The target is a phytanoyl-CoA dioxygenase family protein from Alphaproteobacteria.

Target sequence: MQFSRDGATSHQKNWGAFFVAFPSAHEWNVPCQGWHIDANYTSSLWPTCGVKTFALLGDVVPRGGGTQILNGSHRLVHRWFQTHPPPAGAKSSDMRQLLQSHPYIGDLHRAGEPEKRVARFIHRAEEVDGIPLQVIEMTGAAGDVFVLHPLVLHVAAPNKATEPRFLLSGGITTDLWGWGP

Starting minibinder: MIEFSWKDIRFAFDQEKRTLTITVGDKSVTIDLRNDNSPILALPEEEGKESNGSALKISAKGIEVLSRA

The predicted pose of the binder on its target:
């Protein structure tokens, strides 16, 4: 991603990093590891005000390796860090541990039967502290674009289709956002 | 104003308002990027309700809040 001078915003020339999910023998599931946010929510140096982007380079059928997102999680993550602020000098691993200390996010990281995890996390919206949470899969046609809140938890999921899934993962940010004096 | 595109989807960032407008066909949504660290992803005209959704899907069919079908 490239920014132009003179107060211009992000210029997404290449639309981000290229990712491939090859067909997998593993049972399709809600993964219990790999859930993350791309934004860093650690201080007054709020580094990523903007949006996260995914562009589909090919069709992504249901269970075809589409990224899973936790719908509503941007609100949950924001509130959790407001009440459980990361300590000074926190590393990425400390942030992940802090997120996993939330009861719902902790449950998301607990291994279990794929069918039961799908039933709980995908087939049901669960309200946590007034926030409806539900895992959804990013499916669609080649050329579709998804724009995510920067604090949304997301994860790569198994590809049970017969073709590789091709994805561009990027973001639209500016050097003007969230930047104290 | 900075403009760029992907296929038939157009993006426009208004530097003064710090808003990102996404347009496909005759449909559009504007995201306010000024308001703190928590941009609001909402469809502009549907029932006037603010969306709590985490993502927008932009396709040839338009712009929708990503939700379970």
């Amino acid at each position: 991603m490239q920014f132009s001078r003179d107060g211009a915003t992000s210029h997404q020339k290449n639309w981000g990093a290229f990712f491939v999910a090859f067909p997998s023998a593993h049972e399709w599931n809600v993964p219990c590891q790999g859930w993350h946010i791309d934004a860093n929510y650690t201080s007054s140096l709020w580094p990523t005000c903007g949006v996260k982007t995914f562009a589909l380079l090919g069709d992504v059928v249901p269970r075809g390796g589409g990224t899973q997102i936790l719908n509503g999680s941007h609100r949950l993550v924001h509130r959790w860090f407001q009440t459980h602020p990361p300590p000074a000098g926190a590393k990425s691993s400390d942030m992940r541990q802090l997120l996993q200390s939330h009861p719902y996010i902790g449950d998301l990281h607990r291994a279990g039967e794929p069918e039961k995890r799908v039933a709980r996390f995908i087939h049901r919206a669960e309200e946590v502290d007034g926030i409806p949470l539900q895992v959804i899969e990013m499916t669609g046609a080649a050329g579709d674009v998804f724009v995510l809140h920067p604090l949304v938890l997301h994860v790569a999921a198994p590809n049970k289709a017969t073709e590789p899934r091709f994805l561009l993962s990027g973001g639209i940010t500016t050097d003007l956002w969230g930047w104290g004096p | 104003m900075i403009e760029f595109s992907w296929k038939d989807i157009r993006f426009a960032f208004d530097q003064e308002k710090r808003t990102l407008t996404i347009t496909v066909g005759d449909k559009s949504v504007t995201i306010d990027l000024r308001n703190d660290n928590s941009p609001i992803l909402a469809l502009p005209e549907e029932e006037g309700k603010e969306s709590n959704g985490s993502a927008l899907k932009i396709s040839a069919k338009g712009i929708e809040v990503l939700s379970r079908a």

All structures and binding effects described here are computed, and none has been measured.

## Mutant 1: R18V and L56W

Both changes fall in binder strands, where Arg18 rests against target Trp177 and Leu56 pairs its backbone with target Val147. The mutant ranks far worse than the start. It cannot be placed reliably on the target. A bulky tryptophan may disturb the strand pairing, but the loss of the arginine could also matter.

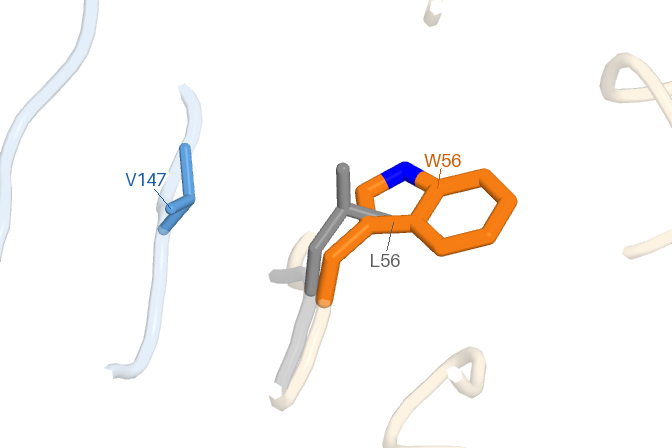
L56W beside target Val147, with the old side chain gray, the new one orange and the target blue. In every panel, a dashed line is a polar contact in that particular model; the text follows the consensus of the predictions, so the two can differ.

## Mutant 2: S54A and I58V

Binder Ser54, in a loop, hydrogen-bonds to target His74 and the Gly72 backbone, while Ile58, in the pairing strand, contacts target Val145 and Val147. Predicted affinity decreases. The backbone bonds survive, but alanine has no hydroxyl for Gly72 and His74, and the shorter valine loses the hydrophobic packing. Either loss could be responsible.

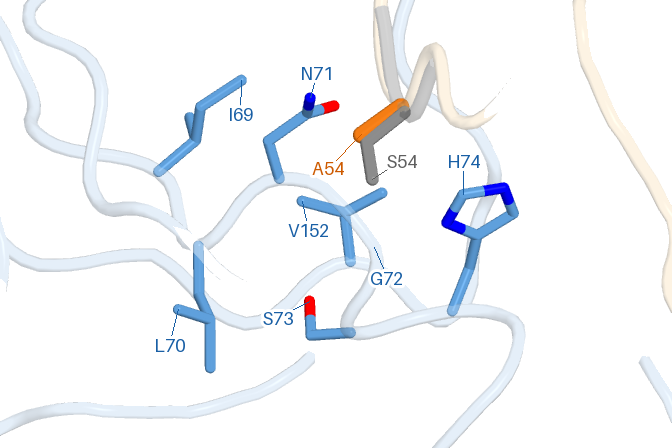
S54A with target Asn71, Gly72, His74 and Val152.

## Mutant 3: D36F

Asp36 sits in a binder loop with no lasting target contact. With phenylalanine there, computed binding goes down. The ring reaches target Trp46, Pro47, His78 and His149, so the contacts alone do not explain the decline.

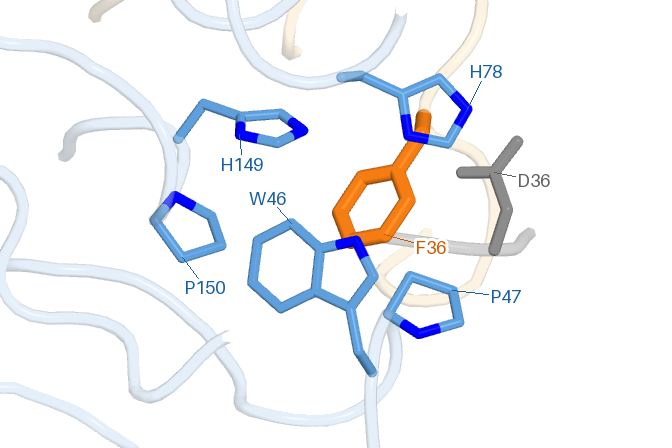
D36F near target Trp46, Pro47, His78 and His149, with the old binder overlaid on the new pose.

## Mutant 4: G53A

The binder's loop residue Gly53 only grazes target Asn71 and His74. The alanine mutant is predicted to bind more tightly and becomes the best design so far. The pose shifts: Ala53 and its neighbor Asn52 now hydrogen-bond to target His74, and binder Leu20 meets target Ile172, although Phe13 and Ser54 give up some contacts. Alanine restricts the backbone more than glycine and may hold the loop in a useful shape.

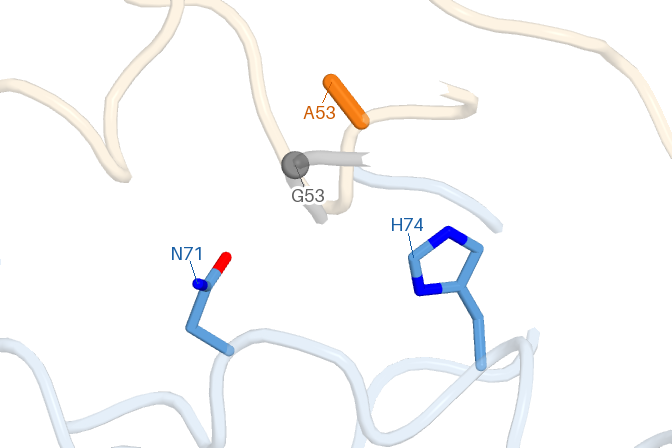
G53A beside target Asn71 and His74.

## Mutant 5: I9N and S67N

Binder Ile9 lies in a strand against target Val145, and Ser67, in a loop, just brushes target Ile136. The modelled interface deteriorates sharply. Neither asparagine makes more than glancing contact. Putting a polar amide against a hydrophobic valine is a plausible cause, though I9N is not tested alone.

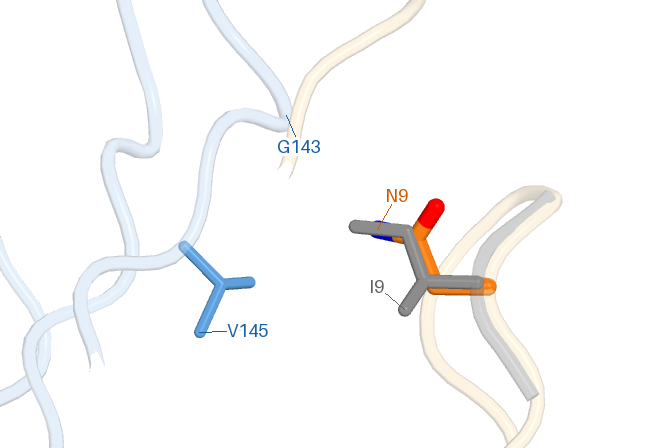
I9N near target Gly143 and Val145.

## Mutant 6: W6F

Trp6, in the binder's first strand, nestles among target Trp15, Ala55, Leu57, Val145 and Leu168 and hydrogen-bonds to the Gly143 backbone. Computed binding is essentially unchanged, and the change is not kept. Phenylalanine fills much of the same pocket without that hydrogen bond. Binder Ser5 gains a backbone bond to target Trp15, while Asn52 and Ala53 let go of target His74, so gains and losses may cancel.

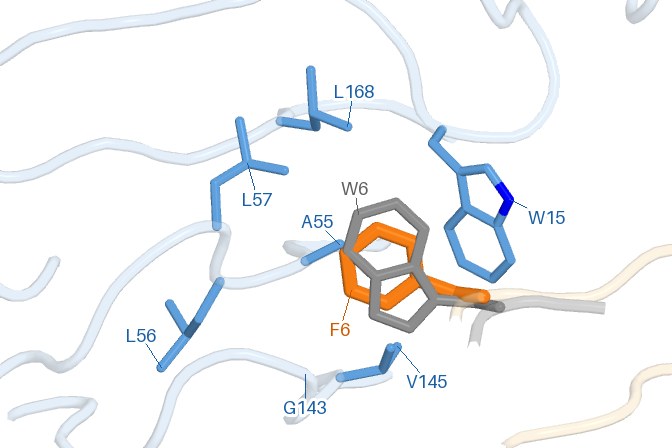
W6F among target Trp15, Ala55, Leu57, Val145 and Leu168.

## Mutant 7: N52D and S67G

In the binder's loops, Asn52 hydrogen-bonds to target His74, and Ser67 lies at the fringe of target Ile136. The pair ranks better, and both changes join G53A in the best design so far. Asp52 keeps the His74 bonds and also contacts target Arg75, whose positive charge should suit a carboxylate. Gly67 hardly touches the target, and binder Asn35 gains a bond to target Thr174. Neither change can be credited separately.

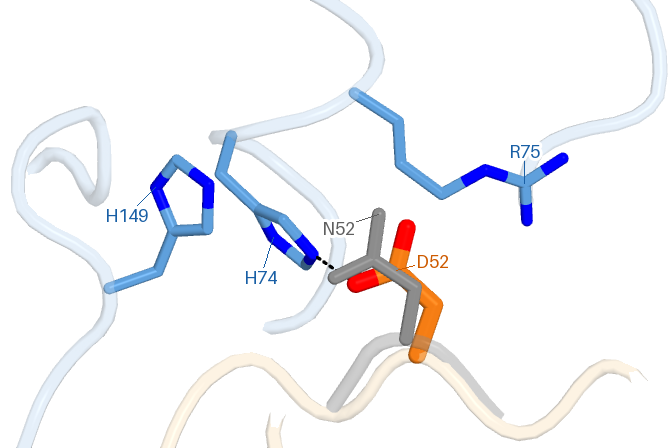
N52D with target His74, Arg75 and His149.

## Mutant 8: D36F

In the current design, binder Asp36 skims target Trp46. Replacing it makes predicted affinity decrease steeply. Phe36 contacts target Tyr41, Trp46, Pro47, His78 and Leu151, but nearby contacts disappear: binder Asn35 with target Thr174, Ser38 with His149, and Pro39 with Pro150. Accommodating the ring may distort the loop.

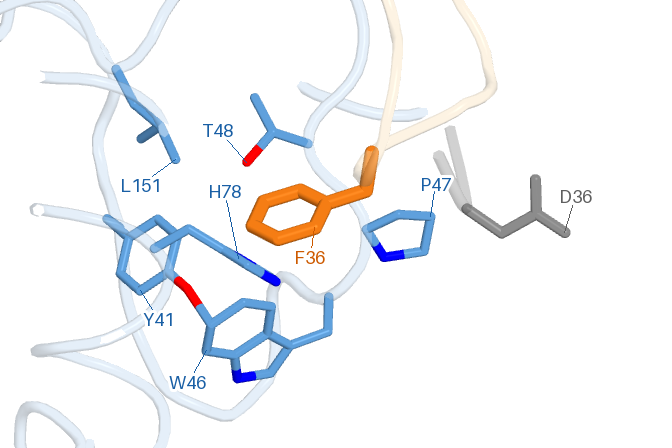
D36F near target Tyr41, Trp46, Pro47, His78 and Leu151, with the old binder overlaid on the new pose.

## Mutant 9: R34E and D36F

These binder loop residues make only light contact, Arg34 with target Thr174 and Asp36 with target Trp46. The mutant is predicted to bind much more weakly. Glu34 finds no steady partner, and Phe36 lies against target Trp46, Cys49 and Pro150. Binder Asp52 forms a salt bridge with target Arg75, but the same loop contacts vanish as in mutant 8, suggesting that D36F is enough to explain the decline.

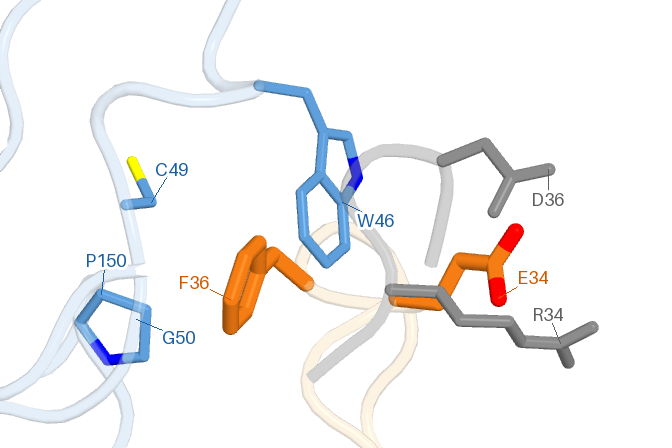
D36F and R34E near target Trp46, Cys49 and Pro150, with the old binder overlaid on the new pose.

## Mutant 10: S38W and G67A

Binder Ser38 hydrogen-bonds from its loop to target His149, while Gly67 is marginally in touch with target Asn71 and Ile136. The modelled interface deteriorates. Trp38 spreads across target His74, His78, His149 and Leu151, and Ala67 meets target Asn71. The added packing may not repay the lost serine hydrogen bond.

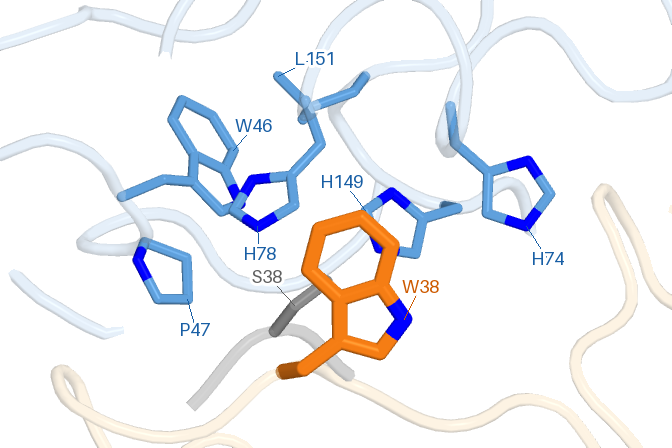
S38W with target His74, His78, His149 and Leu151.

## Mutant 11: P39Q

Pro39, in the same binder loop, sits against target His149 and Pro150. Computed binding falls a long way, and no dependable pose emerges. Proline probably supplies both a compact nonpolar surface and a fixed backbone turn, which flexible, polar glutamine cannot provide.

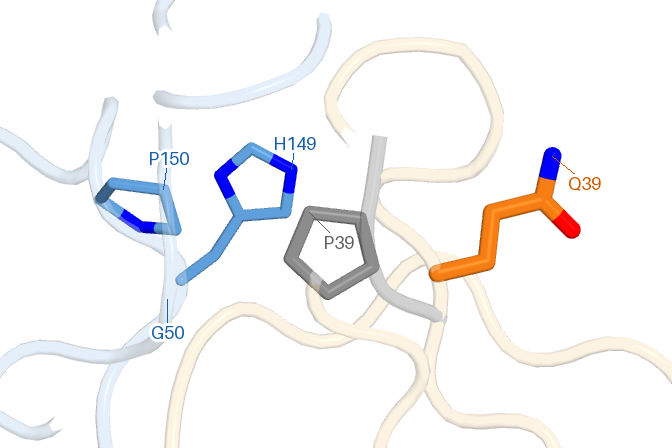
P39Q near target Gly50, His149 and Pro150, with the mutant overlaid on the earlier design's pose.

## Mutant 12: R18N and A55K

Binder Arg18 now hydrogen-bonds to the backbone of target Thr174, and Ala55, in the pairing strand, contacts target Leu148. This combination ranks far worse. Its placement on the target is uncertain. Asparagine may be too short to reach Thr174, or lysine too long and charged to fit beside Leu148.

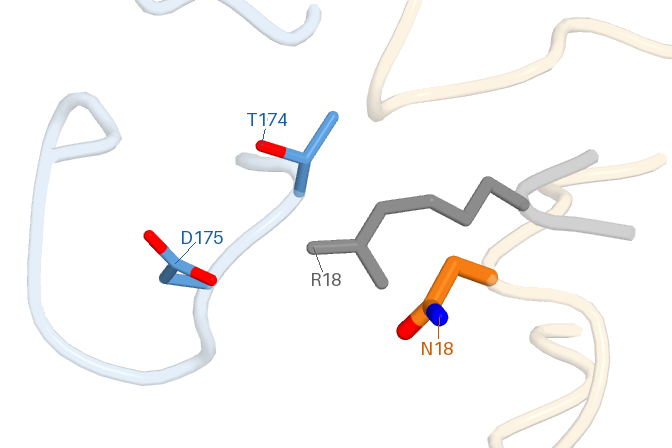
R18N near target Thr174 and Asp175, with the mutant overlaid on the earlier design's pose.

## Mutant 13: L20W

From a binder strand, Leu20 leans on target Ile172. Tryptophan here brings a large decrease in predicted affinity. It reaches target Gly50, Val51, Ile172 and Thr174, but the pose moves and binder Trp6 and Lys7 lose their contacts with target Gly143. The larger side chain seems to lever the binder out of position.

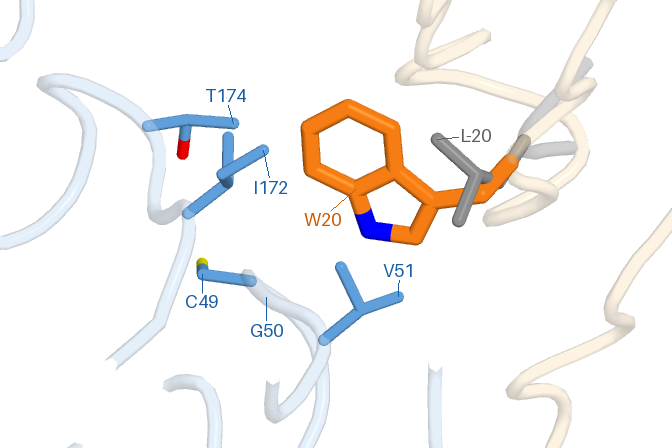
L20W with target Gly50, Val51, Ile172 and Thr174, with the old binder overlaid on the new pose.

## Mutant 14: W6F and F13L

Binder Trp6 occupies the pocket by target Trp15, while Phe13, on the next strand, has no stable target contact. The modelled interface improves, and this becomes the best design so far. Leu13 settles against target Ile172 and Thr174. Phe6 refills the pocket, and binder Ser5 again bonds to target Trp15. W6F alone was neutral in an earlier design, which hints that the leucine helps, but the two changes may work together.

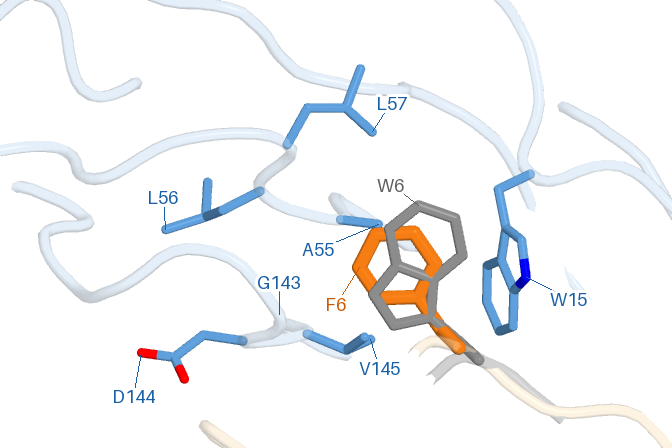
W6F among target Trp15, Ala55, Leu56, Leu57, Gly143 and Val145.

## Mutant 15: R34E and L66V

In the binder's loops, Arg34 grazes target Cys49 and Leu66 contacts target Phe146. The mutant ranks about level with the best design so far and is not kept. Glu34 has no lasting contact, while Val66 retains Phe146 and adds target Ile136. Both positions appear tolerant of these changes.

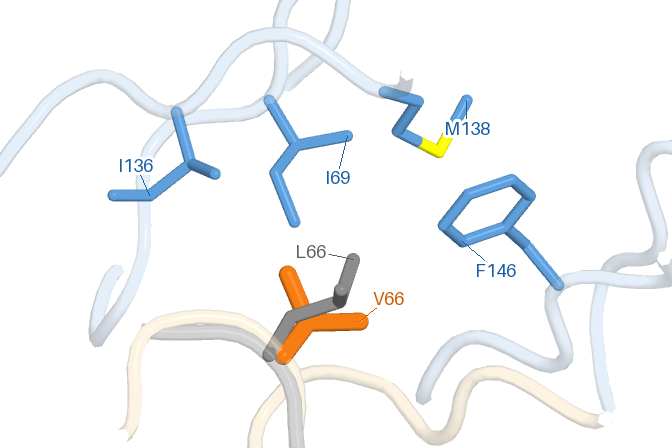
L66V with target Ile136 and Phe146.

## Mutant 16: D36F and L66V

Binder Asp36 is at the edge of target Trp46, and Leu66 rests on target Phe146. Computed binding goes down. Val66 makes the same contacts as in mutant 15, so Phe36 is the likelier cause. It reaches target Tyr41, Pro47, Thr48, His149 and Leu151, while binder Ser38, Pro39 and Leu41 each lose contact with part of target Leu148 to Pro150.

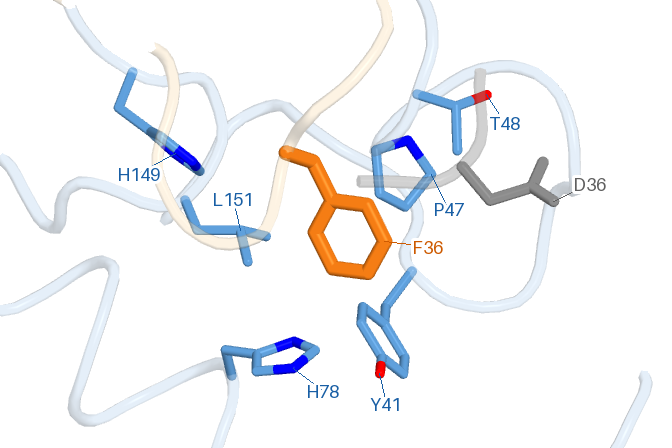
D36F near target Tyr41, Pro47, Thr48, His149 and Leu151, with the old binder overlaid on the new pose.

## Mutant 17: D36F and D52S

Binder Asp36 lightly touches target Trp46, and Asp52 bonds to target His74 through both backbone and side chain. The mutant is predicted to bind more weakly. Phe36 contacts target Trp46, His149 and Leu151. Ser52 touches target Arg75 but loses the backbone bond to His74. Binder Ser38 also loses its bond, and Leu13 its packing. The decline fits the other D36F results, leaving the effect of D52S unclear.

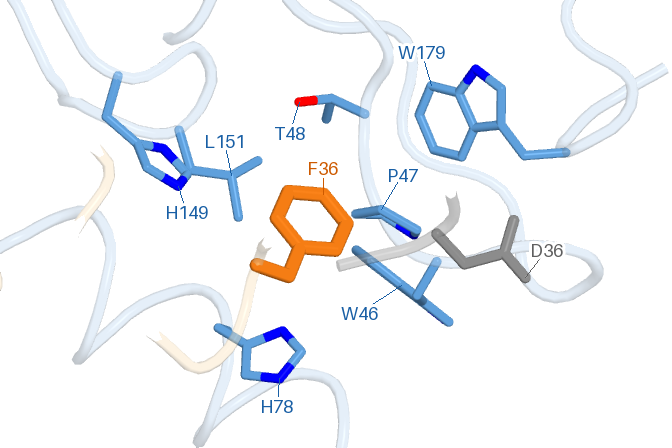
D36F near target Trp46, His149 and Leu151, with the old binder overlaid on the new pose.

## What the predictions favor

The best design overall is mutant 14, carrying W6F, F13L, N52D, G53A and S67G. It ranks far better than the start, and its interface is predicted with confidence.

Final sequence: MIEFSFKDIRFALDQEKRTLTITVGDKSVTIDLRNDNSPILALPEEEGKESDASALKISAKGIEVLGRA

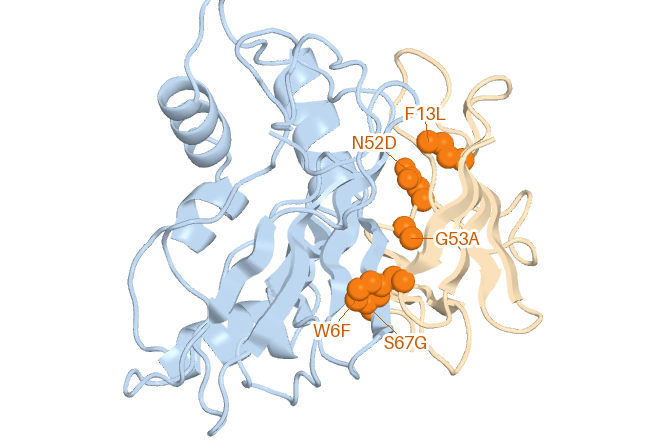
The final complex, with the target pale blue, the binder pale orange and the changed side chains as orange spheres.

The predictions favor a binder whose strand at positions 55 to 58 pairs with target Val145 and Val147. Ala55, Leu56 and Ile58 are worth keeping, though each was changed only alongside another residue. The target surface around Trp15, Val145 and Ile172 calls for hydrophobic side chains of suitable size: an aromatic at binder position 6, phenylalanine at 4 and 11, isoleucine at 9, and leucine at 13 and 20.

Around target His74 and His149, the models prefer small hydrogen-bonding residues, namely binder Asp52, Ser54 and Ser38, with Ala53 and Pro39 probably shaping their loops. Binder positions 34 and 66 appear to allow some variation.

Avoid phenylalanine at binder position 36, tryptophan at 20 and glutamine at 39, each of which lowers computed binding on its own. Paired changes also argue against added bulk at 38, 55 or 56, a polar residue at 9, and shortening Arg18. Large side chains repeatedly touch more of this target yet rank worse, so the predictions favor modest changes that preserve the existing contacts.